Side-chain recognition between a minibinder and a DUF1905 protein

The target is a DUF1905 domain-containing protein from Actinomycetes, possibly one domain of a longer chain.

Target sequence: MSERPTYEFDAPLWRWDARKADSWVFASLPTDVADDVLEVAGGVTRGFGSVRVEVTLGGSVWRTSVFPDDEARTFVLPLKKAVRRAESVDVGDTVRLRLELVDVDLGG

Starting minibinder, 94 residues: NNLENLGKKKRELLILIRILLYVLEQLHNGKFTKRKKREILQVLKDAFPPDDTKDVAKAVESADMKVVKREIRKIGKASPELDRYARQELKKFD

Predicted starting complex, target first:
Amino acid sequence: MSERPTYEFDAPLWRWDARKADSWVFASLPTDVADDVLEVAGGVTRGFGSVRVEVTLGGSVWRTSVFPDDEARTFVLPLKKAVRRAESVDVGDTVRLRLELVDVDLGG
Amino acid sequence: NNLENLGKKKRELLILIRILLYVLEQLHNGKFTKRKKREILQVLKDAFPPDDTKDVAKAVESADMKVVKREIRKIGKASPELDRYARQELKKFD
């Protein structure tokens, strides 16, 4: 186990239905995972409300951010198309994700 | 799990506004480095279609507080809730 908080969960992929353009694909953190992330992040005052993560899905490992979704009381994780193509996943699939919280130090 | 209806209240636009507010804060404090610019542009590329975020990416690229503020205001016009949030946050940088 790393020293950083790490979470594994299944999440369905869904598409944001933005009127301006093609929707992007996201996974929502389960609410229990999101509560724990918020508890851990609540003791650290850095960043602008999102949490930087390292994500594992199948054979893909990449860094991105999870973004707060206050209305759903969770965070949303964007899944880039390169990862979706590499892992042959799409909207409607449920995927097994591993998230590791990393320090988000953009020079602050 | 279908968060479609609950989450359709401009969640992607709020994400974009919050990213731009972070950029604005870093610019305001003299902390917006080329590395941070590159990382934020990559997050935008990963999260959204390029055509949907072209103006946001240009604002980030510009590293210009006026351009960033204008983009935040433009995105905020998508709903009353976003508009109120954007205006409240932008007051911090007057």
């Amino acid at each position: 186990m790393s020293e950083r908080p790490t979470y594994e969960f299944d999440a369905p992929l869904w598409r944001w239905d933005a009127r301006k353009a093609d929707s992007w694909v996201f996974a929502s953190l389960p609410t229990d995972v999101a509560d724990d992330v918020l508890e851990v992040a609540g003791g650290v005052t850095r960043g602008f409300g999102s949490v930087r993560v390292e994500v594992t899905l199948g054979g893909s490992v990449w860094r991105t951010s999870v973004f707060p979704d206050d209305e759903a009381r969770t965070f949303v994780l964007p899944l880039k198309k390169a990862v979706r193509r590499a892992e042959s996943v799409d909207v409607g699939d449920t995927v097994r994700l591993r998230l590791e919280l990393v320090d988000v130090d953009l020079g602050g | 799990n279908n968060l479609e209806n609950l989450g359709k209240k401009k969640r992607e636009l709020l994400i974009l506004i919050r990213i731009l507010l972070y950029v604005l804060e870093q610019l305001h404090n003299g902390k917006f480095t080329k590395r941070k610019k590159r990382e934020i542009l990559q997050v935008l590329k990963d999260a959204f279609p390029p055509d949907d975020t072209k103006d946001v990416a240009k604002a980030v690229e510009s590293a210009d507080m006026k351009v960033v503020k204008r983009e935040i205001r433009k995105i905020g016009k998508a709903s009353p809730e976003l508009d109120r949030y954007a205006r409240q946050e932008l007051k911090k940088f007057d």

The target's site combines aromatic residues (Trp14, Trp16, Trp24, Phe26, Phe48 and Phe67), an acidic run (Asp69, Asp70 and Glu71) and a basic pair (Lys80 and Lys81). The binder meets it mainly through its first two helices and the following loop. All structures and outcomes here come from computation, not measurement. Each candidate is compared with the incumbent, the best design so far.

The first candidate combines p.Lys31Gln, p.Lys36Ile and p.Glu39Trp. Loop residue Lys31 has no regular partner, while Lys36 and Glu39 in helix 2 graze the target's C-terminal tail. Predicted binding is far looser, and no reliable pose emerges to show which edit is responsible.

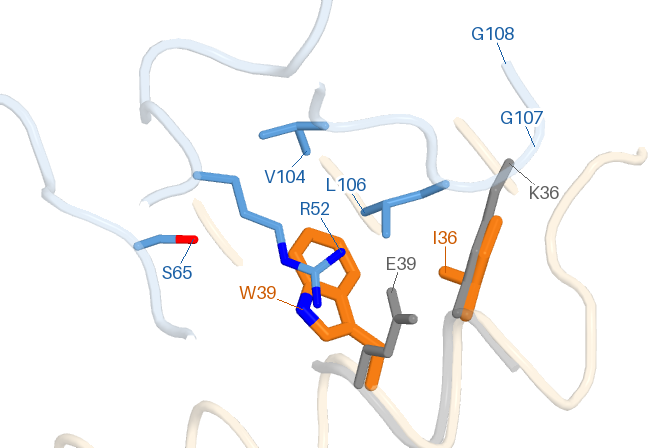
Edits p.Glu39Trp and p.Lys36Ile are overlaid on the earlier pose near target Leu106, with old side chains gray, new ones orange and target residues blue. Each close-up shows one of several predicted models, with close polar atoms joined by dashes; the discussion ignores those that don't recur across predictions.

The edit p.Phe48Ser replaces a binder loop residue that rests against target Trp24. The computed consequence is a large loss, with no dependable pose. Small, polar serine probably cannot substitute for the packing between two aromatic rings.

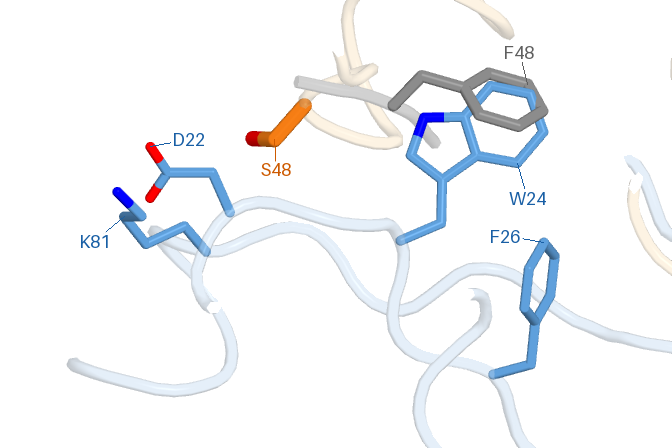
Edit p.Phe48Ser is shown with target Trp24 and Phe26.

In helix 2, p.Asp46Gly removes a side chain that only brushes target Arg63, Pro78 and Lys80. The variant is expected to bind far worse and cannot be placed reliably. Such light contacts explain little, though glycine may loosen the helix.

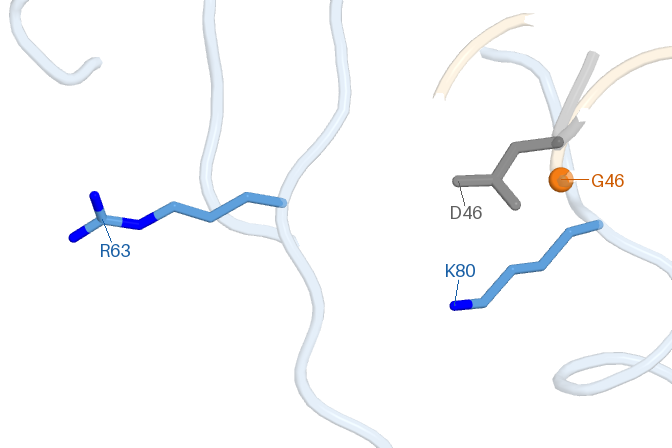
Edit p.Asp46Gly is overlaid on the earlier pose beside target Arg63 and Lys80.

In helix 1, p.Glu12Pro replaces a glutamate that lies against target Trp16 and hydrogen-bonds to it. Predicted binding is far tighter, and this candidate becomes the incumbent. Proline nestles among target Trp16, Trp24 and Phe26, whose rings probably suit its compact, nonpolar shape better than a charge. Binder Lys9 and Leu13 also engage Trp16, and binder Val43 reaches target Phe48.

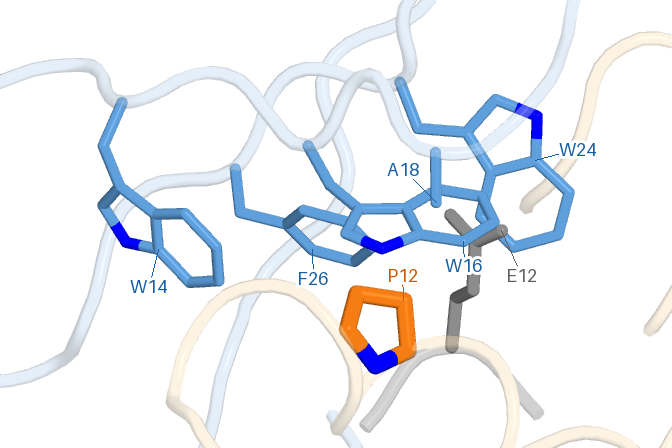
Edit p.Glu12Pro is shown with target Trp16, Trp24 and Phe26.

Further along helix 1, p.Tyr22Gly removes a ring lying on target Gly47 and Phe48. The result is a large computed loss. Glycine scarcely reaches that loop, and binder Val43 parts from target Phe48, suggesting that tyrosine supports this edge of the interface.

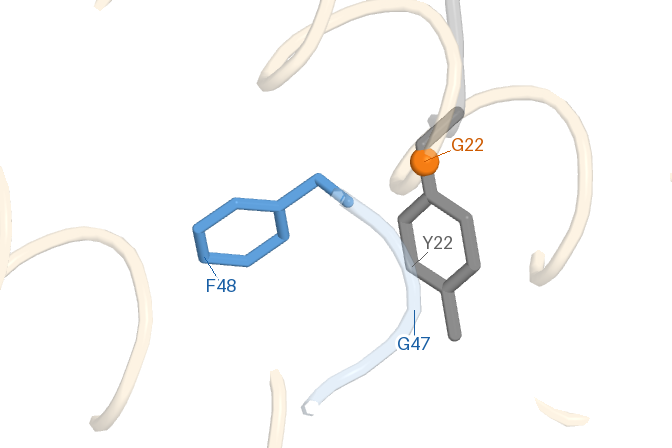
Edit p.Tyr22Gly is shown with target Gly47 and Phe48.

The edit p.Lys8Leu changes a helix 1 residue that leans on target Trp14. The variant is expected to bind about equally and is not retained. Leucine only skims target Glu71, and binder Lys9 loses its backbone hydrogen bond with target Trp16, so the former contacts appear dispensable here.

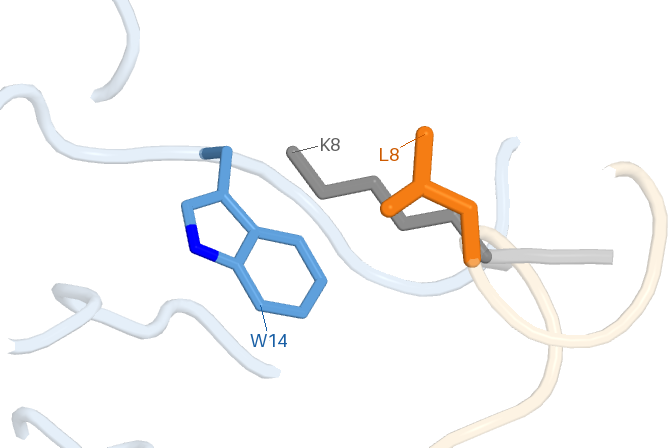
Edit p.Lys8Leu is shown with target Trp14.

In the loop after helix 2, p.Pro49Glu replaces a proline touching target Trp24. Predicted binding is tighter, and the edit joins the incumbent. Glutamate lies along target Lys80 and Lys81 and hydrogen-bonds to the latter's backbone, while binder Phe48 gains a backbone hydrogen bond with Lys80. A flexible acid plausibly complements this basic patch.

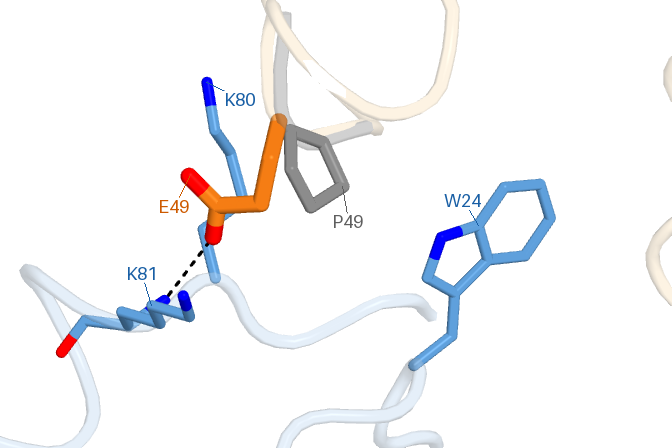
Edit p.Pro49Glu is shown with target Trp24, Lys80 and Lys81.

The next candidate carries p.Leu6Ile, p.Gly7Ala and p.Asp46Leu. The two helix 1 residues lack regular partners, while Asp46 now touches target Thr64 and shares a backbone hydrogen bond with it. The computed effect is a large loss. Leu46 keeps the bond but not the packing, Ala7 grazes target Glu71, and binder Phe48 reaches target Pro78. Losing an acid near basic target residues may matter, but that edit is not isolated.

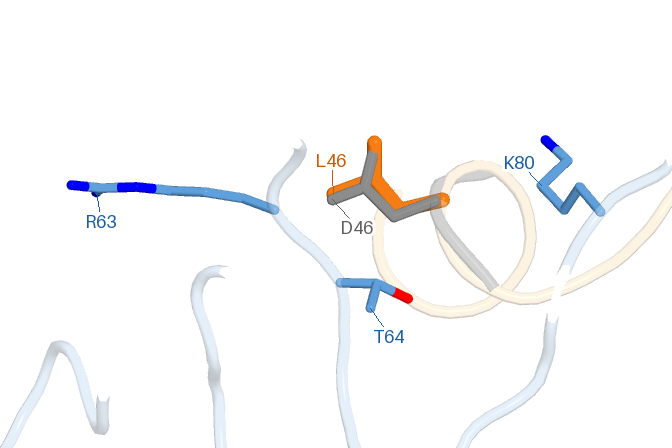
Edit p.Asp46Leu is shown with target Arg63, Thr64 and Lys80.

Another candidate joins p.Leu6Phe, p.Arg11Phe and p.Ala47Leu. Leu6 has no partner, Arg11 in helix 1 forms salt bridges with target Asp69 and Glu71, and Ala47 in helix 2 touches target Phe67. The variant is expected to bind far worse. Phe11 meets target Asp69 and Val76 without the bridges, and Leu47 adds target Pro78. Despite gains elsewhere, binder Val43 and Phe48 leave target Phe67, and binder Leu16 leaves target Trp24, so the added bulk may disturb the fit.

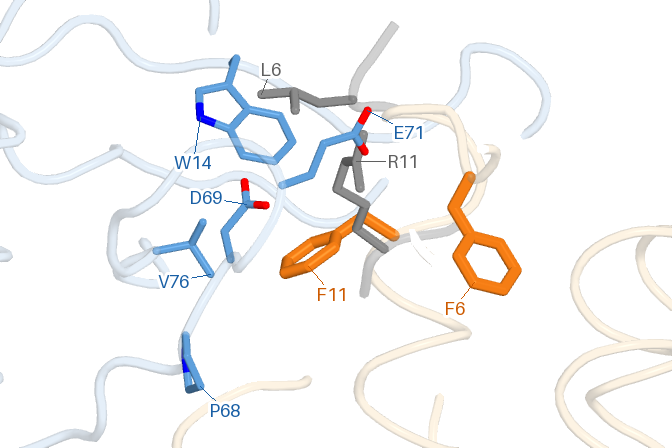
Edits p.Arg11Phe and p.Leu6Phe are shown with target Asp69, Glu71 and Val76.

The edits p.Ile15Trp, p.Tyr22Asn and p.Lys45Asp alter residues that respectively touch target Phe67, cover target Gly47 and Phe48, and share a backbone hydrogen bond with target Lys80. Predicted binding is far looser. Trp15 adds target Phe26, Pro68 and Val76, Asn22 loses Gly47, and Asp45 keeps the bond. The salt bridge from binder Arg18 to target Asp70 disappears, along with some packing elsewhere. Crowding by tryptophan and removal of tyrosine could both contribute.

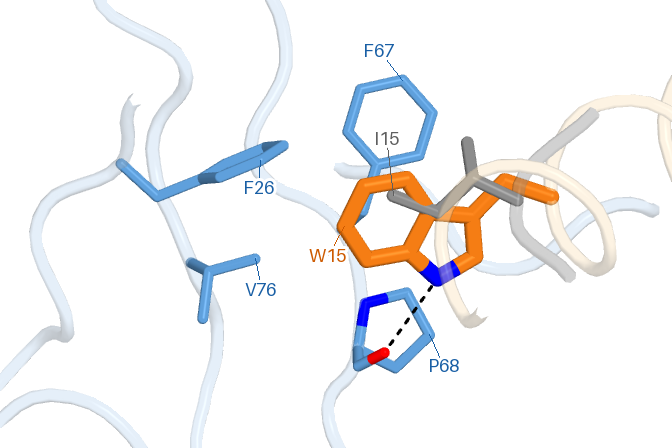
Edit p.Ile15Trp is shown with target Phe26, Phe67, Pro68 and Val76.

With p.Glu4Asp, p.Arg18Val and p.Asp46His, the affected residues are an unengaged loop glutamate, the arginine paired with target Asp70, and the aspartate on target Thr64. The computed consequence is a loss. Val18 touches target Phe48 instead, while His46 preserves the Thr64 contacts. The missing salt bridge is a plausible cause, as is the missing charge at binder position 46.

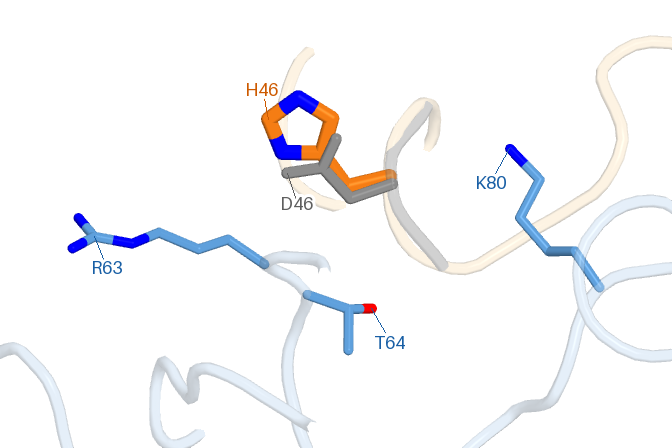
Edit p.Asp46His is shown with target Arg63, Thr64 and Lys80.

The combination p.Leu16Met, p.Tyr22Met and p.Asp46Ala changes partners of target Trp24, the Gly47–Phe48 loop and Thr64, respectively. The variant is expected to bind far worse. Met16 retains Trp24, but Met22 loses Gly47, Ala46 keeps only its backbone bond, and binder Phe48 loses its bond with target Lys80. Several small deficits may add up.

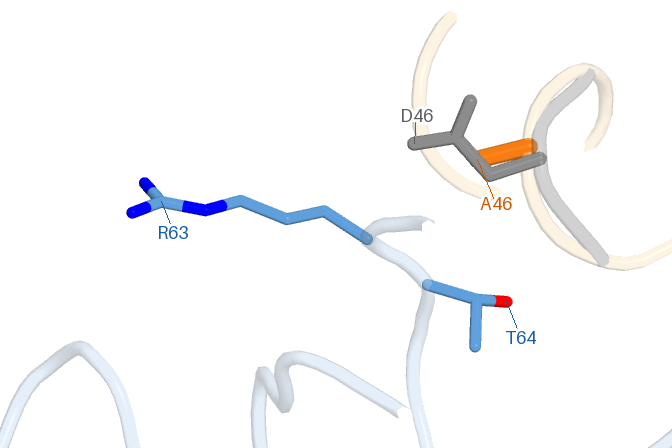
Edit p.Asp46Ala is shown with target Arg63 and Thr64.

Early in helix 1, p.Gly7Val adds a side chain where there is no lasting target contact. Predicted binding matches that of the incumbent, which stays. Valine reaches target Glu71, but a nonpolar group probably gains little against an acid.

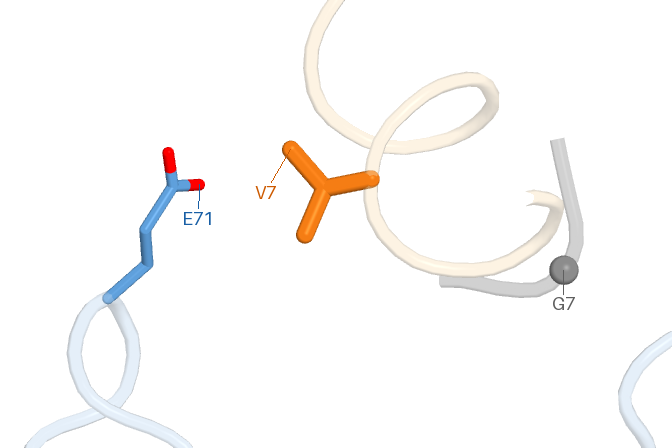
Edit p.Gly7Val is shown near target Glu71, with the old binder overlaid on the new pose.

The edits p.Leu3Tyr, p.Leu6Gly and p.Arg18Lys change two unengaged leucines and the arginine bridging to target Asp70. There is essentially no computed difference, and none is retained. Tyr3 and Gly6 remain unengaged, while Lys18 preserves the salt bridge, suggesting that either positive side chain serves.

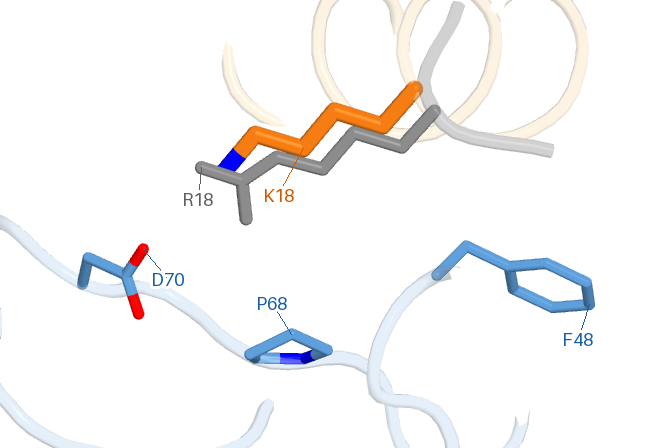
Edit p.Arg18Lys is shown with target Phe48, Pro68 and Asp70.

Around the end of helix 2, p.Asp46Glu, p.Ala47Trp and p.Glu49Asp alter partners of target Thr64, Phe67 and the lysine pair, respectively. The variant is expected to bind far worse. Glu46 adds a salt bridge with target Arg52, and Trp47 spreads across the target's strands, but binder Phe48 leaves target Phe67 and the shorter Asp49 hardly reaches the lysines. The new contacts may displace more useful ones.

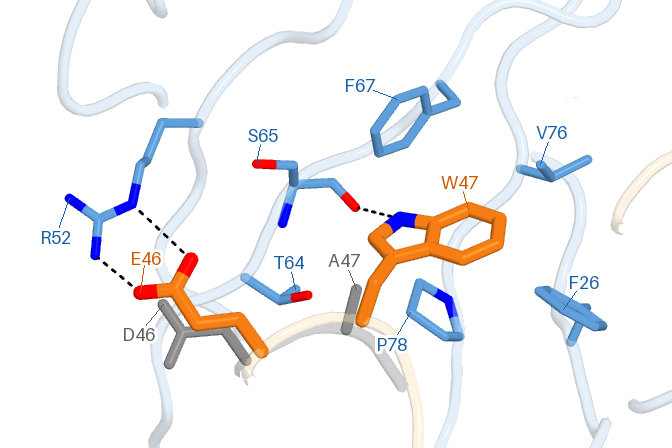
Edits p.Ala47Trp and p.Asp46Glu are shown with target Arg52, Thr64, Phe67 and Pro78.

The edits p.Lys10His, p.Arg11Leu and p.Asp52Gln come together. Lys10 grazes target Trp16, Arg11 bridges to target Asp69 and Glu71, and Asp52 in helix 3 touches and hydrogen-bonds to target Trp24. Predicted binding is tighter, and all three are kept. His10 remains marginal, Leu11 lies against target Trp14, Asp69 and Val76, and Gln52 stays on Trp24 while bonding to the backbone of target Ser23. Binder Gly7 and Phe48 gain contacts with target Glu71 and Pro78, respectively. Leucine's packing may offset the lost bridges with less bulk than phenylalanine, but no single edit can be credited.

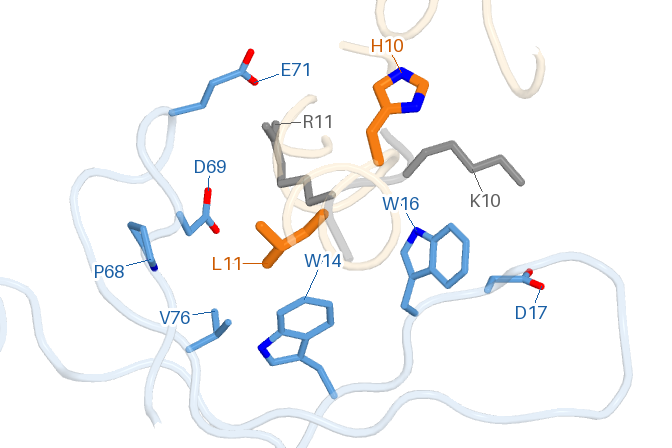
Edits p.Arg11Leu and p.Lys10His are shown with target Trp14, Trp16, Asp69 and Val76.

This candidate is the best of the series, carrying p.Lys10His, p.Arg11Leu, p.Glu12Pro, p.Pro49Glu and p.Asp52Gln. Its interface is modelled with confidence, and its predicted binding is far better than that of the starting design.

Final sequence: NNLENLGKKHLPLLILIRILLYVLEQLHNGKFTKRKKREILQVLKDAFEPDQTKDVAKAVESADMKVVKREIRKIGKASPELDRYARQELKKFD

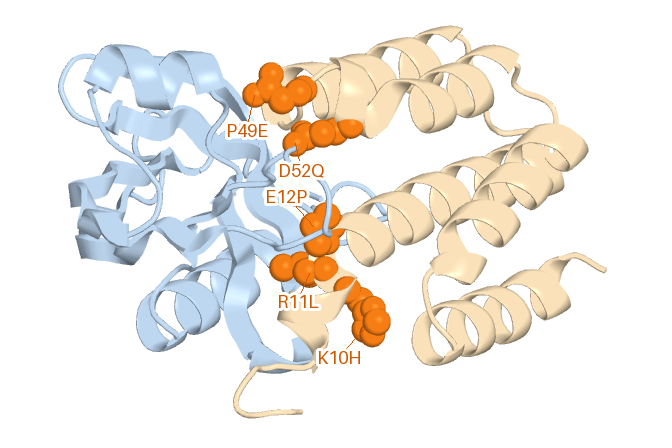
The final complex shows the target in pale blue and the binder in pale orange, with side chains that differ from the start as orange spheres.

The predictions favor a binder that covers the target's aromatic surface with closely fitted side chains. Single edits support Pro12 among target Trp16, Trp24 and Phe26, binder Phe48 against target Trp24, and Tyr22 on the target's Gly47–Phe48 loop. They also support Glu49 beside the target lysines and Asp46 near target Thr64, where every candidate with a replacement fares worse.

Combined edits suggest, less firmly, leucine at binder position 11, a positive charge at 18 facing target Asp70, glutamine at 52, and the modest bulk of Ile15 and Ala47 over target Phe67. The predictions disfavor removing the binder's interface rings, placing glycine at 22 or 46, and combinations that enlarge 15 or 47, even when these create new contacts.